The starting design was a helical minibinder of 94 residues, set against a HAD family hydrolase from Actinomycetes. All structures and effects described here were predicted by computer, and binding was never measured.

Target sequence: MRGLIVDYFGVLDGTEEDRESWREIFIGARANDVRLAVLSNEPEGPGADRVREDARAYGIDHVVLSGLTGVEKPDPEAFLEAARRLELEPRECVMVDDAIENVLGAVQTGMIGVFYQVFDRAAVEIRGLLGLDEAV

Starting binder sequence: SKKARKKAQRLFGQFSELISIQVLSFSGDLRENALKLLKAIFENQDEVIDKIESMPIGDDISEDEFKDLVEFVAENFGIDEDDALDVYEAVVNN

Co-folded model of the target and the binder:
Amino acid sequence: MRGLIVDYFGVLDGTEEDRESWREIFIGARANDVRLAVLSNEPEGPGADRVREDARAYGIDHVVLSGLTGVEKPDPEAFLEAARRLELEPRECVMVDDAIENVLGAVQTGMIGVFYQVFDRAAVEIRGLLGLDEAV
Amino acid sequence: SKKARKKAQRLFGQFSELISIQVLSFSGDLRENALKLLKAIFENQDEVIDKIESMPIGDDISEDEFKDLVEFVAENFGIDEDDALDVYEAVVNN
């Protein structure tokens, strides 16, 4: 997979320990030429500002917010816009989200969905999909 | 064991991916059934991972192992078995 698209609320906004672990994933992903985006249903305002600020801290250049695009997950256009921003086809992208309807929405555009519940489980799946498995 | 659990978690990703990559190519009832199957897989991750861990799977899921997992999901999580097997057949024949 060449793209990783991640929800913010319920996924990237967790404990300091989980945030540090996410940074490690994003560093590894960039080192392997995986393109990164945040895709969030968030109107303009303080919440959107927080998403942009934290995405910058994660080193994620593409932040796709429904308040600017006018389309929300699970609408196919939300996922397609994120893929366009990455200059990738949906089939090259992994979508990570903590809402099942958003995961299934991404799958319907051709993406691989990861239903996020806990970091440690999701991280194994994400690393496998991105080719970032622990070297032995 | 911890290593066996991590392997099962990685294979869960393979299992869901085998269906996910085909959904866009399906239509009508077949697509709807594929999405229902995926929803059941995602909603019951721990139980599906437990099942995978119990199986002597190598590095990759075989067609027979994929069928067994699809049947397991249908039997345990409220998916019509004939509908689930239609999805299995469509995935392996595509």

The binder met the target with three helices. From helix 1, Gln9 and Phe12 lay along the target helix bearing Arg121, Val124 and Glu125, while Ser20, Ile21, Val23 and Leu24 covered the target's Val107, Gly110 and Ile112. Helix 2 placed Leu35, Lys39 and Phe42 against the target's helical face from Ile100 to Gln108. From helix 3, Gln45, Asp46 and Ile49 gathered around the target's Arg121.

Each mutant was made from the best design so far, called the incumbent, and was compared with it. A mutation was carried forward only if it improved the prediction.

## Mutant 1: position 9

In the model, changing glutamine 9 to isoleucine appeared to leave the binder better at binding the target, and this mutant became the incumbent. Both side chains rested on the target's Arg121 and Val124, so the partners alone did not explain the gain. Plausibly, a hydrocarbon suited the valine and the arginine's aliphatic stem better than a polar amide did.

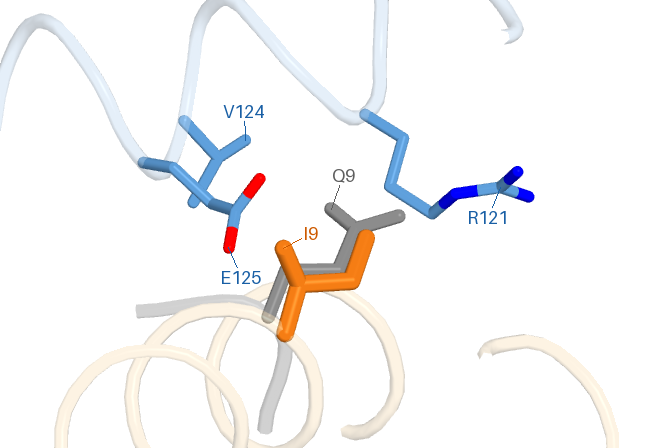
Binder glutamine 9 (gray) to isoleucine (orange), with the target's Arg121, Val124 and Glu125 in blue. Each close-up shows one of several predicted models, with close polar atoms joined by dashes; the discussion ignores those that don't recur across predictions.

## Mutant 2: position 42

After mutation of phenylalanine 42 to tryptophan, predicted affinity held. The phenyl ring had lain against the target's Ile100, Val103, Leu104 and Phe115. The larger indole kept these partners and reached target Val107, while binder Glu43 met target Ile100. This hydrophobic patch apparently accepted a bigger ring without rewarding it.

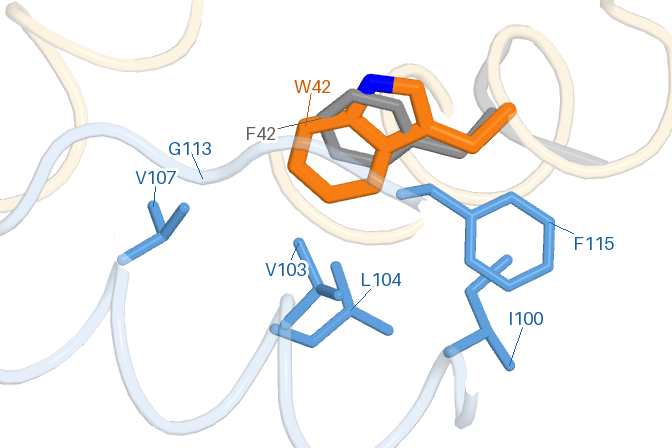
Phenylalanine 42 to tryptophan, with target Ile100, Val103, Leu104, Val107 and Phe115.

## Mutant 3: position 42

In the phenylalanine 42 to isoleucine mutant, modelled recognition of the target was poorer. Isoleucine still touched the target's Ile100 and Phe115 but lost Val103 and Leu104. The shorter, branched side chain probably left part of the patch uncovered, and a new contact between binder Leu38 and target Val107 did not compensate.

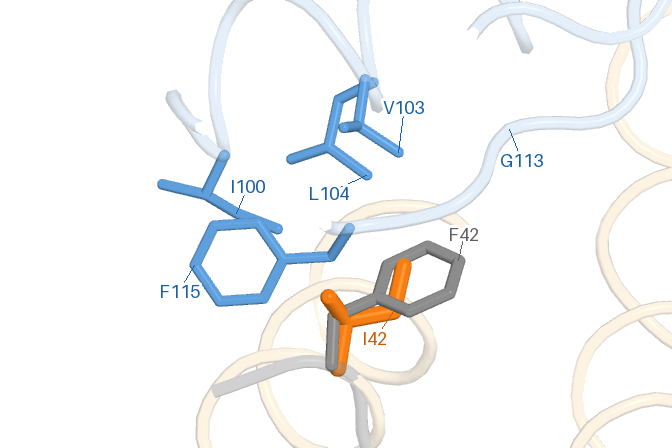
Phenylalanine 42 to isoleucine, with target Ile100, Val103, Leu104 and Phe115.

## Mutant 4: position 39

Relative to the incumbent, changing lysine 39 to glutamine gave a binder predicted to be equivalent. Glutamine kept the packing against the target's Ile100 and Leu104 but gave up the salt bridge to Glu101. That ion pair seemed to contribute little, as is common where water competes for charged groups.

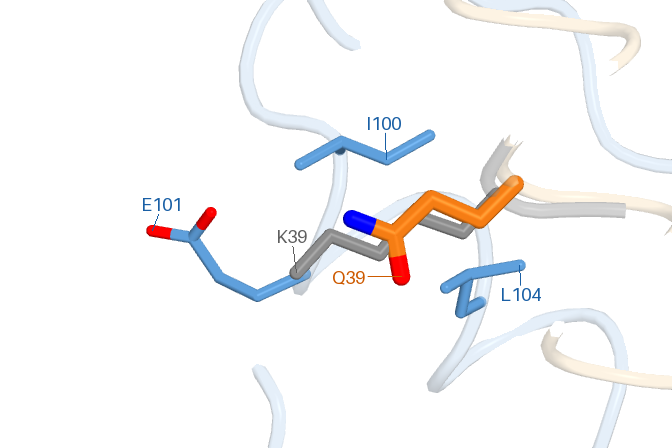
Lysine 39 to glutamine, with target Ile100, Glu101 and Leu104.

## Mutant 5: position 45

The glutamine 45 to glutamate mutant was expected to bind far more weakly than the incumbent. Glutamine had formed hydrogen bonds with the target's Arg121 and the backbone of its Phe115. Glutamate made a salt bridge to Arg121 but lost the backbone bond, and binder Ile9 and Phe12 lost their packing on target Arg121, Val124 and Glu125. A carboxylate is costly to strip of water and cannot donate a hydrogen bond, which may have unsettled this region.

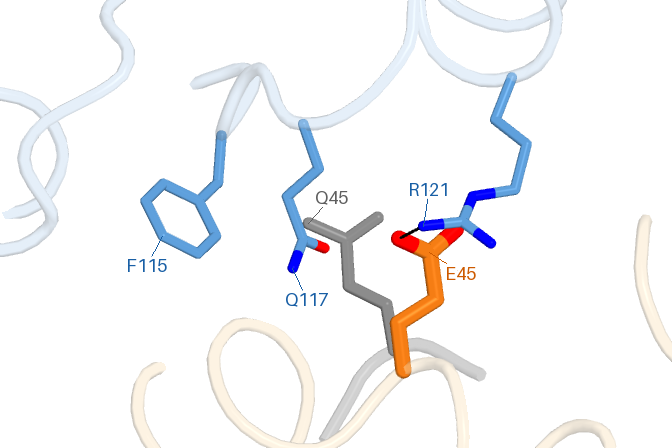
Glutamine 45 to glutamate, with target Phe115, Gln117 and Arg121.

## Mutant 6: position 35

For the leucine 35 to tyrosine mutant, computed binding was weaker than the incumbent's. Leucine had rested against the target's Gln108, and tyrosine reached Val107 as well. Among other shifts, binder Ser20 lost target Val107, and binder Gln45 traded its hydrogen bond to target Arg121 for one to Gln117. The bulky ring may have altered how the binder sat.

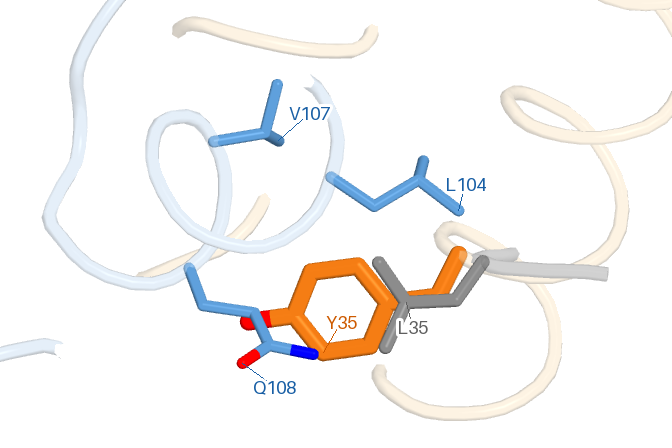
Leucine 35 to tyrosine, with target Leu104, Val107 and Gln108.

## Mutant 7: position 17

As modelled, changing glutamate 17 to tyrosine left the binder no better or worse at binding. Either side chain reached from helix 1 to the target's Ile112, and in the mutant binder Leu24 also settled against target Thr109. Neither charge nor aromatic character seemed to matter much here.

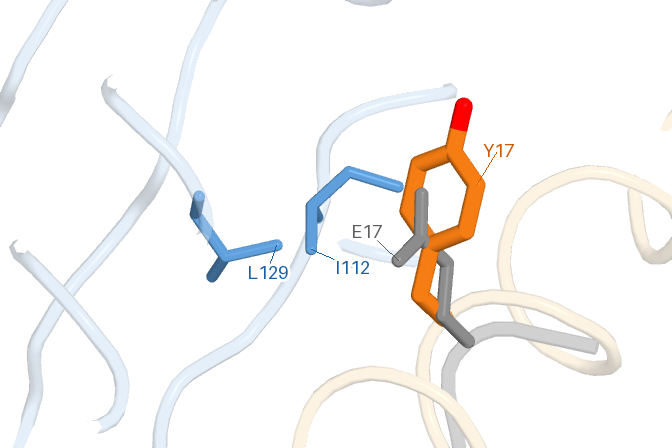
Glutamate 17 to tyrosine, with target Ile112 and Leu129.

## Mutant 8: position 21

On mutation of isoleucine 21 to leucine, predicted affinity stayed about level. Isoleucine only grazed the target's Ile112 in the incumbent, whereas leucine lay more fully against it, and binder Ile9 gained contact with target Glu125. Rearranging the branches of a hydrophobic side chain apparently offered little.

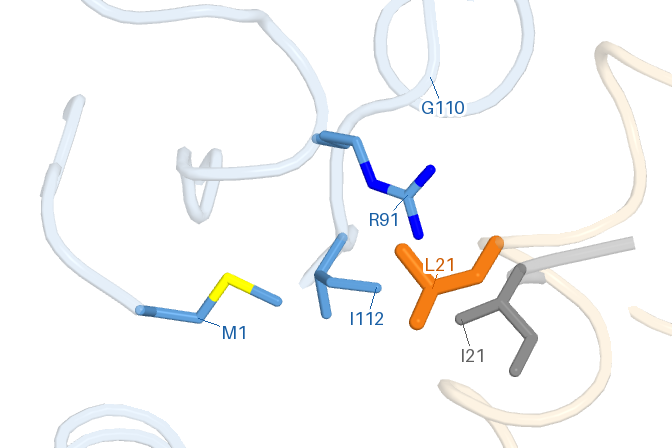
Isoleucine 21 to leucine, with target Met1, Arg91, Gly110 and Ile112.

## Mutant 9: position 35

In the leucine 35 to aspartate mutant, recognition of the target was predicted to be poorer. Packing against the target's Gln108 gave way to a hydrogen bond, and binder Arg31 also bonded to that residue. Farther off, binder Gln45 lost its hydrogen bond to target Arg121. The new polar contacts probably did not repay the loss of leucine's nonpolar surface.

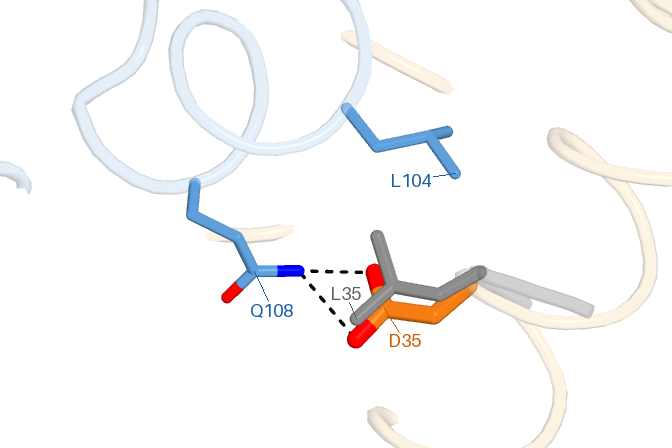
Leucine 35 to aspartate, with target Leu104 and Gln108.

## Mutant 10: position 38

Relative to the incumbent, changing leucine 38 to aspartate made for a far poorer binder in the prediction. This helix 2 leucine had only brushed the target's Leu104 and Val107. The mutant could not be placed reliably, so its contacts were unknown. A charge beside those hydrophobic residues may have been costly, or the leucine may have supported the binder's own fold.

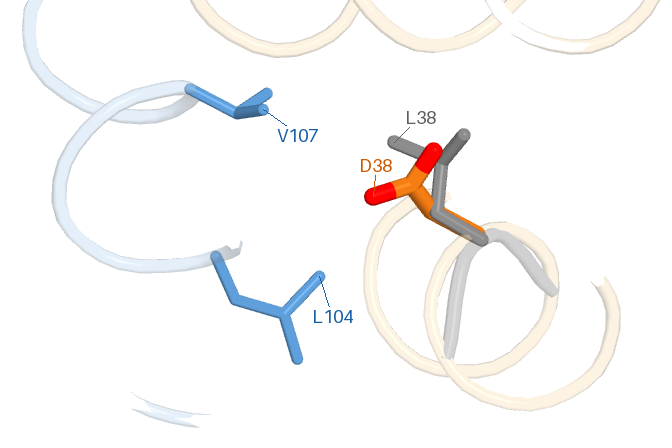
Leucine 38 to aspartate, overlaid on the incumbent's pose, with target Leu104 and Val107.

## Mutant 11: position 45

The glutamine 45 to threonine mutant was expected to bind about as tightly as the incumbent. Threonine leaned on the target's Arg121 without glutamine's hydrogen bonds to that residue or to the Phe115 backbone, and binder Glu43 picked up target Ile100. Those bonds therefore seemed dispensable when the replacement was small, polar and uncharged.

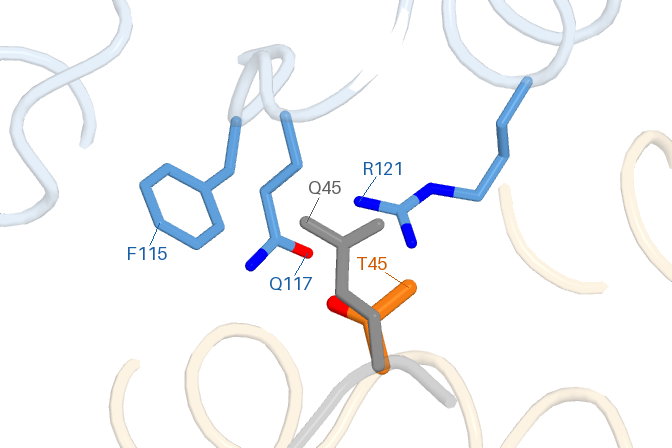
Glutamine 45 to threonine, with target Phe115, Gln117 and Arg121.

## Mutant 12: position 45

For the glutamine 45 to phenylalanine mutant, modelled binding was weaker than the incumbent's. The ring lay against the target's Arg121 in place of the hydrogen bonds, and binder Ile49 lost touch with that arginine. Since threonine had managed without the same bonds, crowding by the ring was the likelier cause.

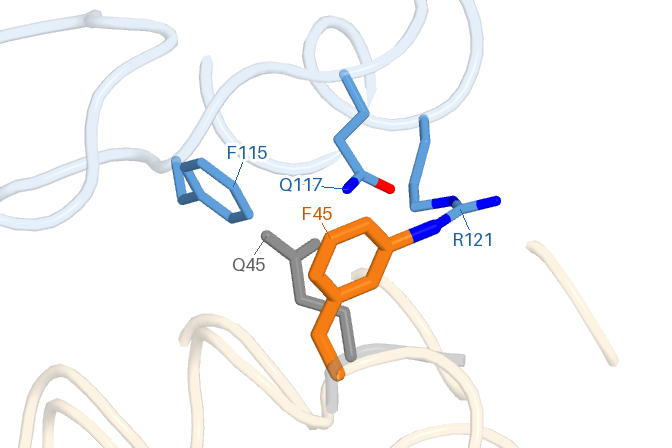
Glutamine 45 to phenylalanine, with target Phe115, Gln117 and Arg121.

## Mutant 13: position 35

In the model, changing leucine 35 to serine appeared to leave the binder worse at binding. Like aspartate, serine exchanged packing on the target's Gln108 for a hydrogen bond, with binder Arg31 again bonding there too. Because serine is neutral, the shared decline pointed to lost packing more than to charge.

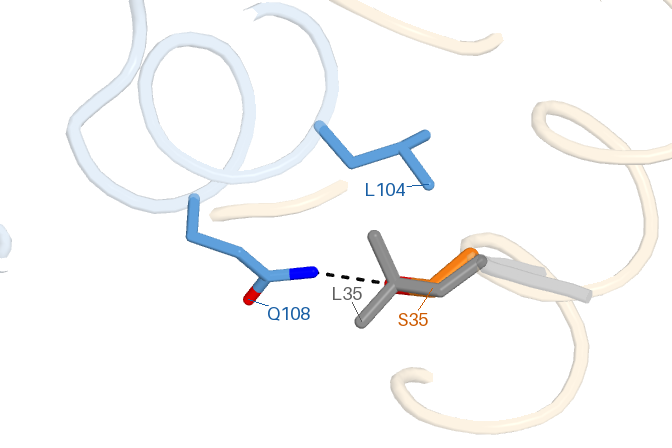
Leucine 35 to serine, with target Leu104 and Gln108.

## Mutant 14: position 45

As a result of mutating glutamine 45 to tyrosine, predicted affinity fell sharply. Tyrosine rested on the target's Arg121 and made none of glutamine's hydrogen bonds. Binder Ile49 again lost that arginine, and binder Phe12 also parted from target Glu125. The extra hydroxyl may have aggravated the crowding suspected with phenylalanine, spreading the disturbance to helix 1.

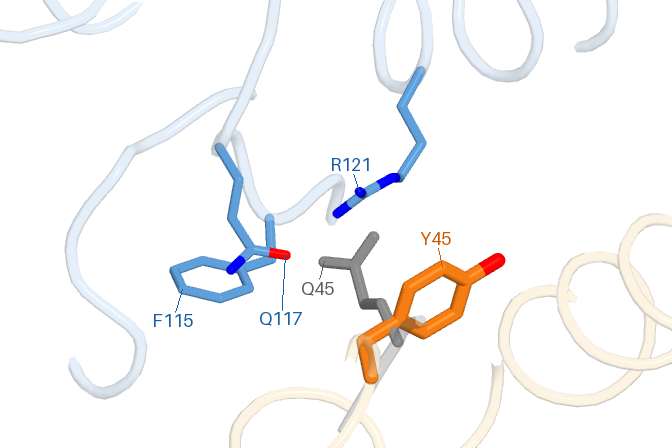
Glutamine 45 to tyrosine, with target Phe115, Gln117 and Arg121.

## Mutant 15: position 45

In the glutamine 45 to aspartate mutant, computed recognition of the target was far poorer. No dependable arrangement of the complex emerged to show what replaced the bonds to the target's Phe115 and Arg121. Together with glutamate, the result suggested that negative charge was unwelcome here, despite the nearby arginine.

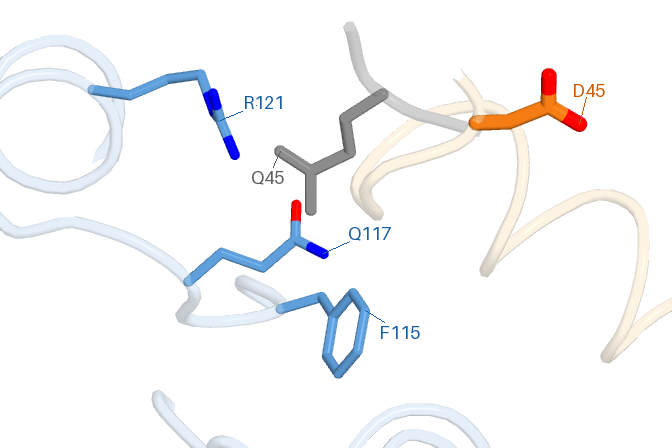
Glutamine 45 to aspartate, overlaid on the incumbent's pose, with target Phe115, Gln117 and Arg121.

## Mutant 16: position 20

Compared with the incumbent, changing serine 20 to tryptophan was predicted to make a much poorer binder. The small serine had sat against the target's Val107, while the mutant's position on the target remained uncertain. A reasonable inference was that helix 1 approached too closely here to admit an indole.

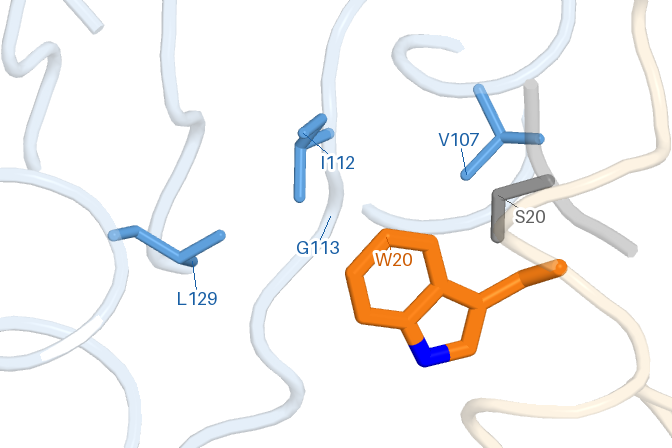
Serine 20 to tryptophan, with target Val107, Ile112, Gly113 and Leu129.

## Mutant 17: position 24

The leucine 24 to asparagine mutant was expected to hold the target about as tightly as the incumbent did. Leucine had merely skimmed the target's Gln108, Thr109 and Gly110. Asparagine settled against Gly110, binder Glu17 reached target Leu129, and binder Arg31 bonded to the backbone of target Gln108. The position seemed peripheral enough to accept a polar residue.

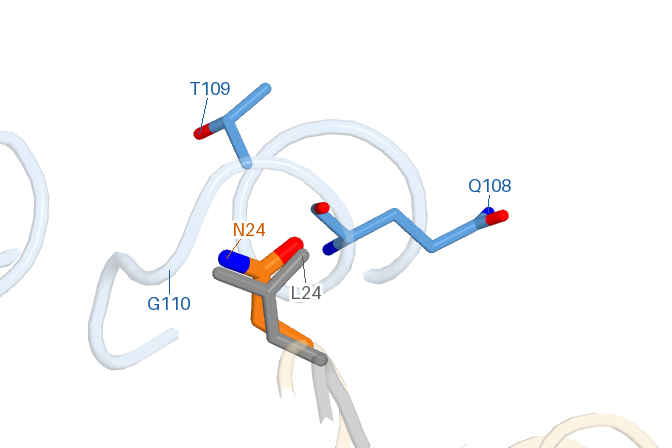
Leucine 24 to asparagine, with target Gln108, Thr109 and Gly110.

## Mutant 18: position 21

For the isoleucine 21 to arginine mutant, predicted binding was stronger than the incumbent's. Where isoleucine had made only glancing contact with the target's Ile112, arginine packed against it and formed a hydrogen bond to the backbone of target Arg91. Leucine had added packing without benefit, so the long reach and polar tip probably made the difference. This mutant, carrying Ile9 and Arg21, became the incumbent.

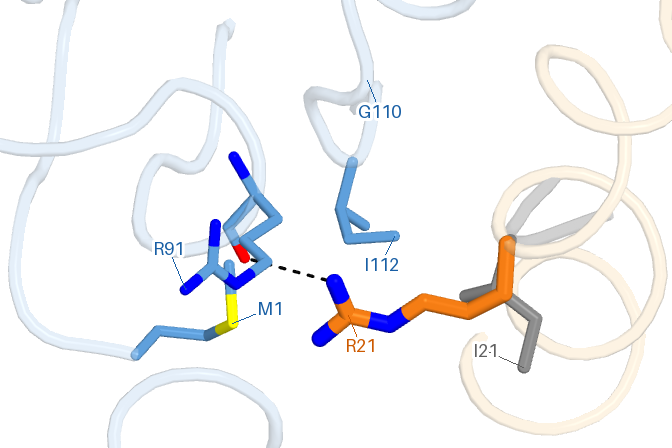
Isoleucine 21 to arginine, with target Met1, Arg91, Gly110 and Ile112.

## Mutant 19: position 42

Modelled in the new incumbent, changing phenylalanine 42 to isoleucine appeared to leave the binder far worse at binding. Isoleucine kept the target's Ile100 and Phe115 but lost Val103, Leu104 and Gly113. Binder Leu38 gained packing on target Leu104 and Val107, while binder Lys6 lost target Val124. Incomplete coverage of the patch was again the likely fault, though the contacts did not clearly explain the larger penalty.

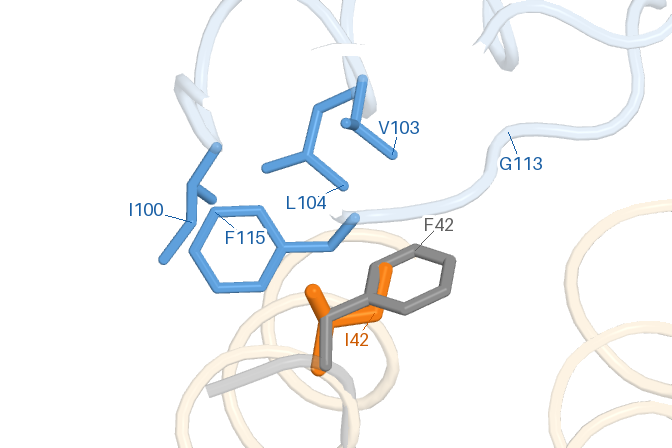
Phenylalanine 42 to isoleucine, with target Ile100, Val103, Leu104, Gly113 and Phe115.

## What the target wanted

The best design overall combined glutamine 9 to isoleucine with isoleucine 21 to arginine. It was predicted to bind far better than the start, and its interface was modelled with confidence.

Final binder sequence: SKKARKKAIRLFGQFSELISRQVLSFSGDLRENALKLLKAIFENQDEVIDKIESMPIGDDISEDEFKDLVEFVAENFGIDEDDALDVYEAVVNN

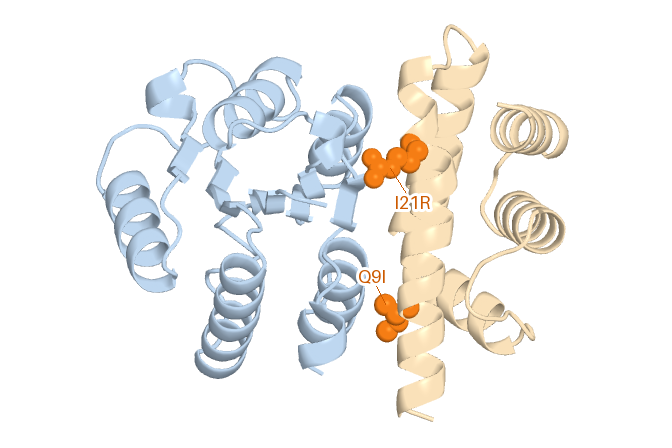
The whole final complex, with the target pale blue, the binder pale orange and the mutated side chains Ile9 and Arg21 as orange spheres.

The predictions favored an aromatic ring at binder position 42, spanning the target's Ile100, Val103, Leu104 and Phe115. They preferred aliphatic side chains at two other places: isoleucine at 9, against target Arg121 and Val124, and leucine at 35, against target Gln108. At 21 they favored arginine, which could both pack on target Ile112 and reach the backbone of target Arg91. Position 45, beside target Arg121, did best with an uncharged polar residue of modest size, either glutamine or threonine. Binder positions 17, 24 and 39 each tolerated the one replacement tried.

The changes to avoid in the binder, according to the predictions, were isoleucine at 42, acidic or aromatic residues at 45, short polar residues or tyrosine at 35, tryptophan in place of the small Ser20, and aspartate in place of the hydrophobic Leu38. A new salt bridge or hydrogen bond was not enough by itself, and modelled binding improved only where a mutation also preserved the packing already in place.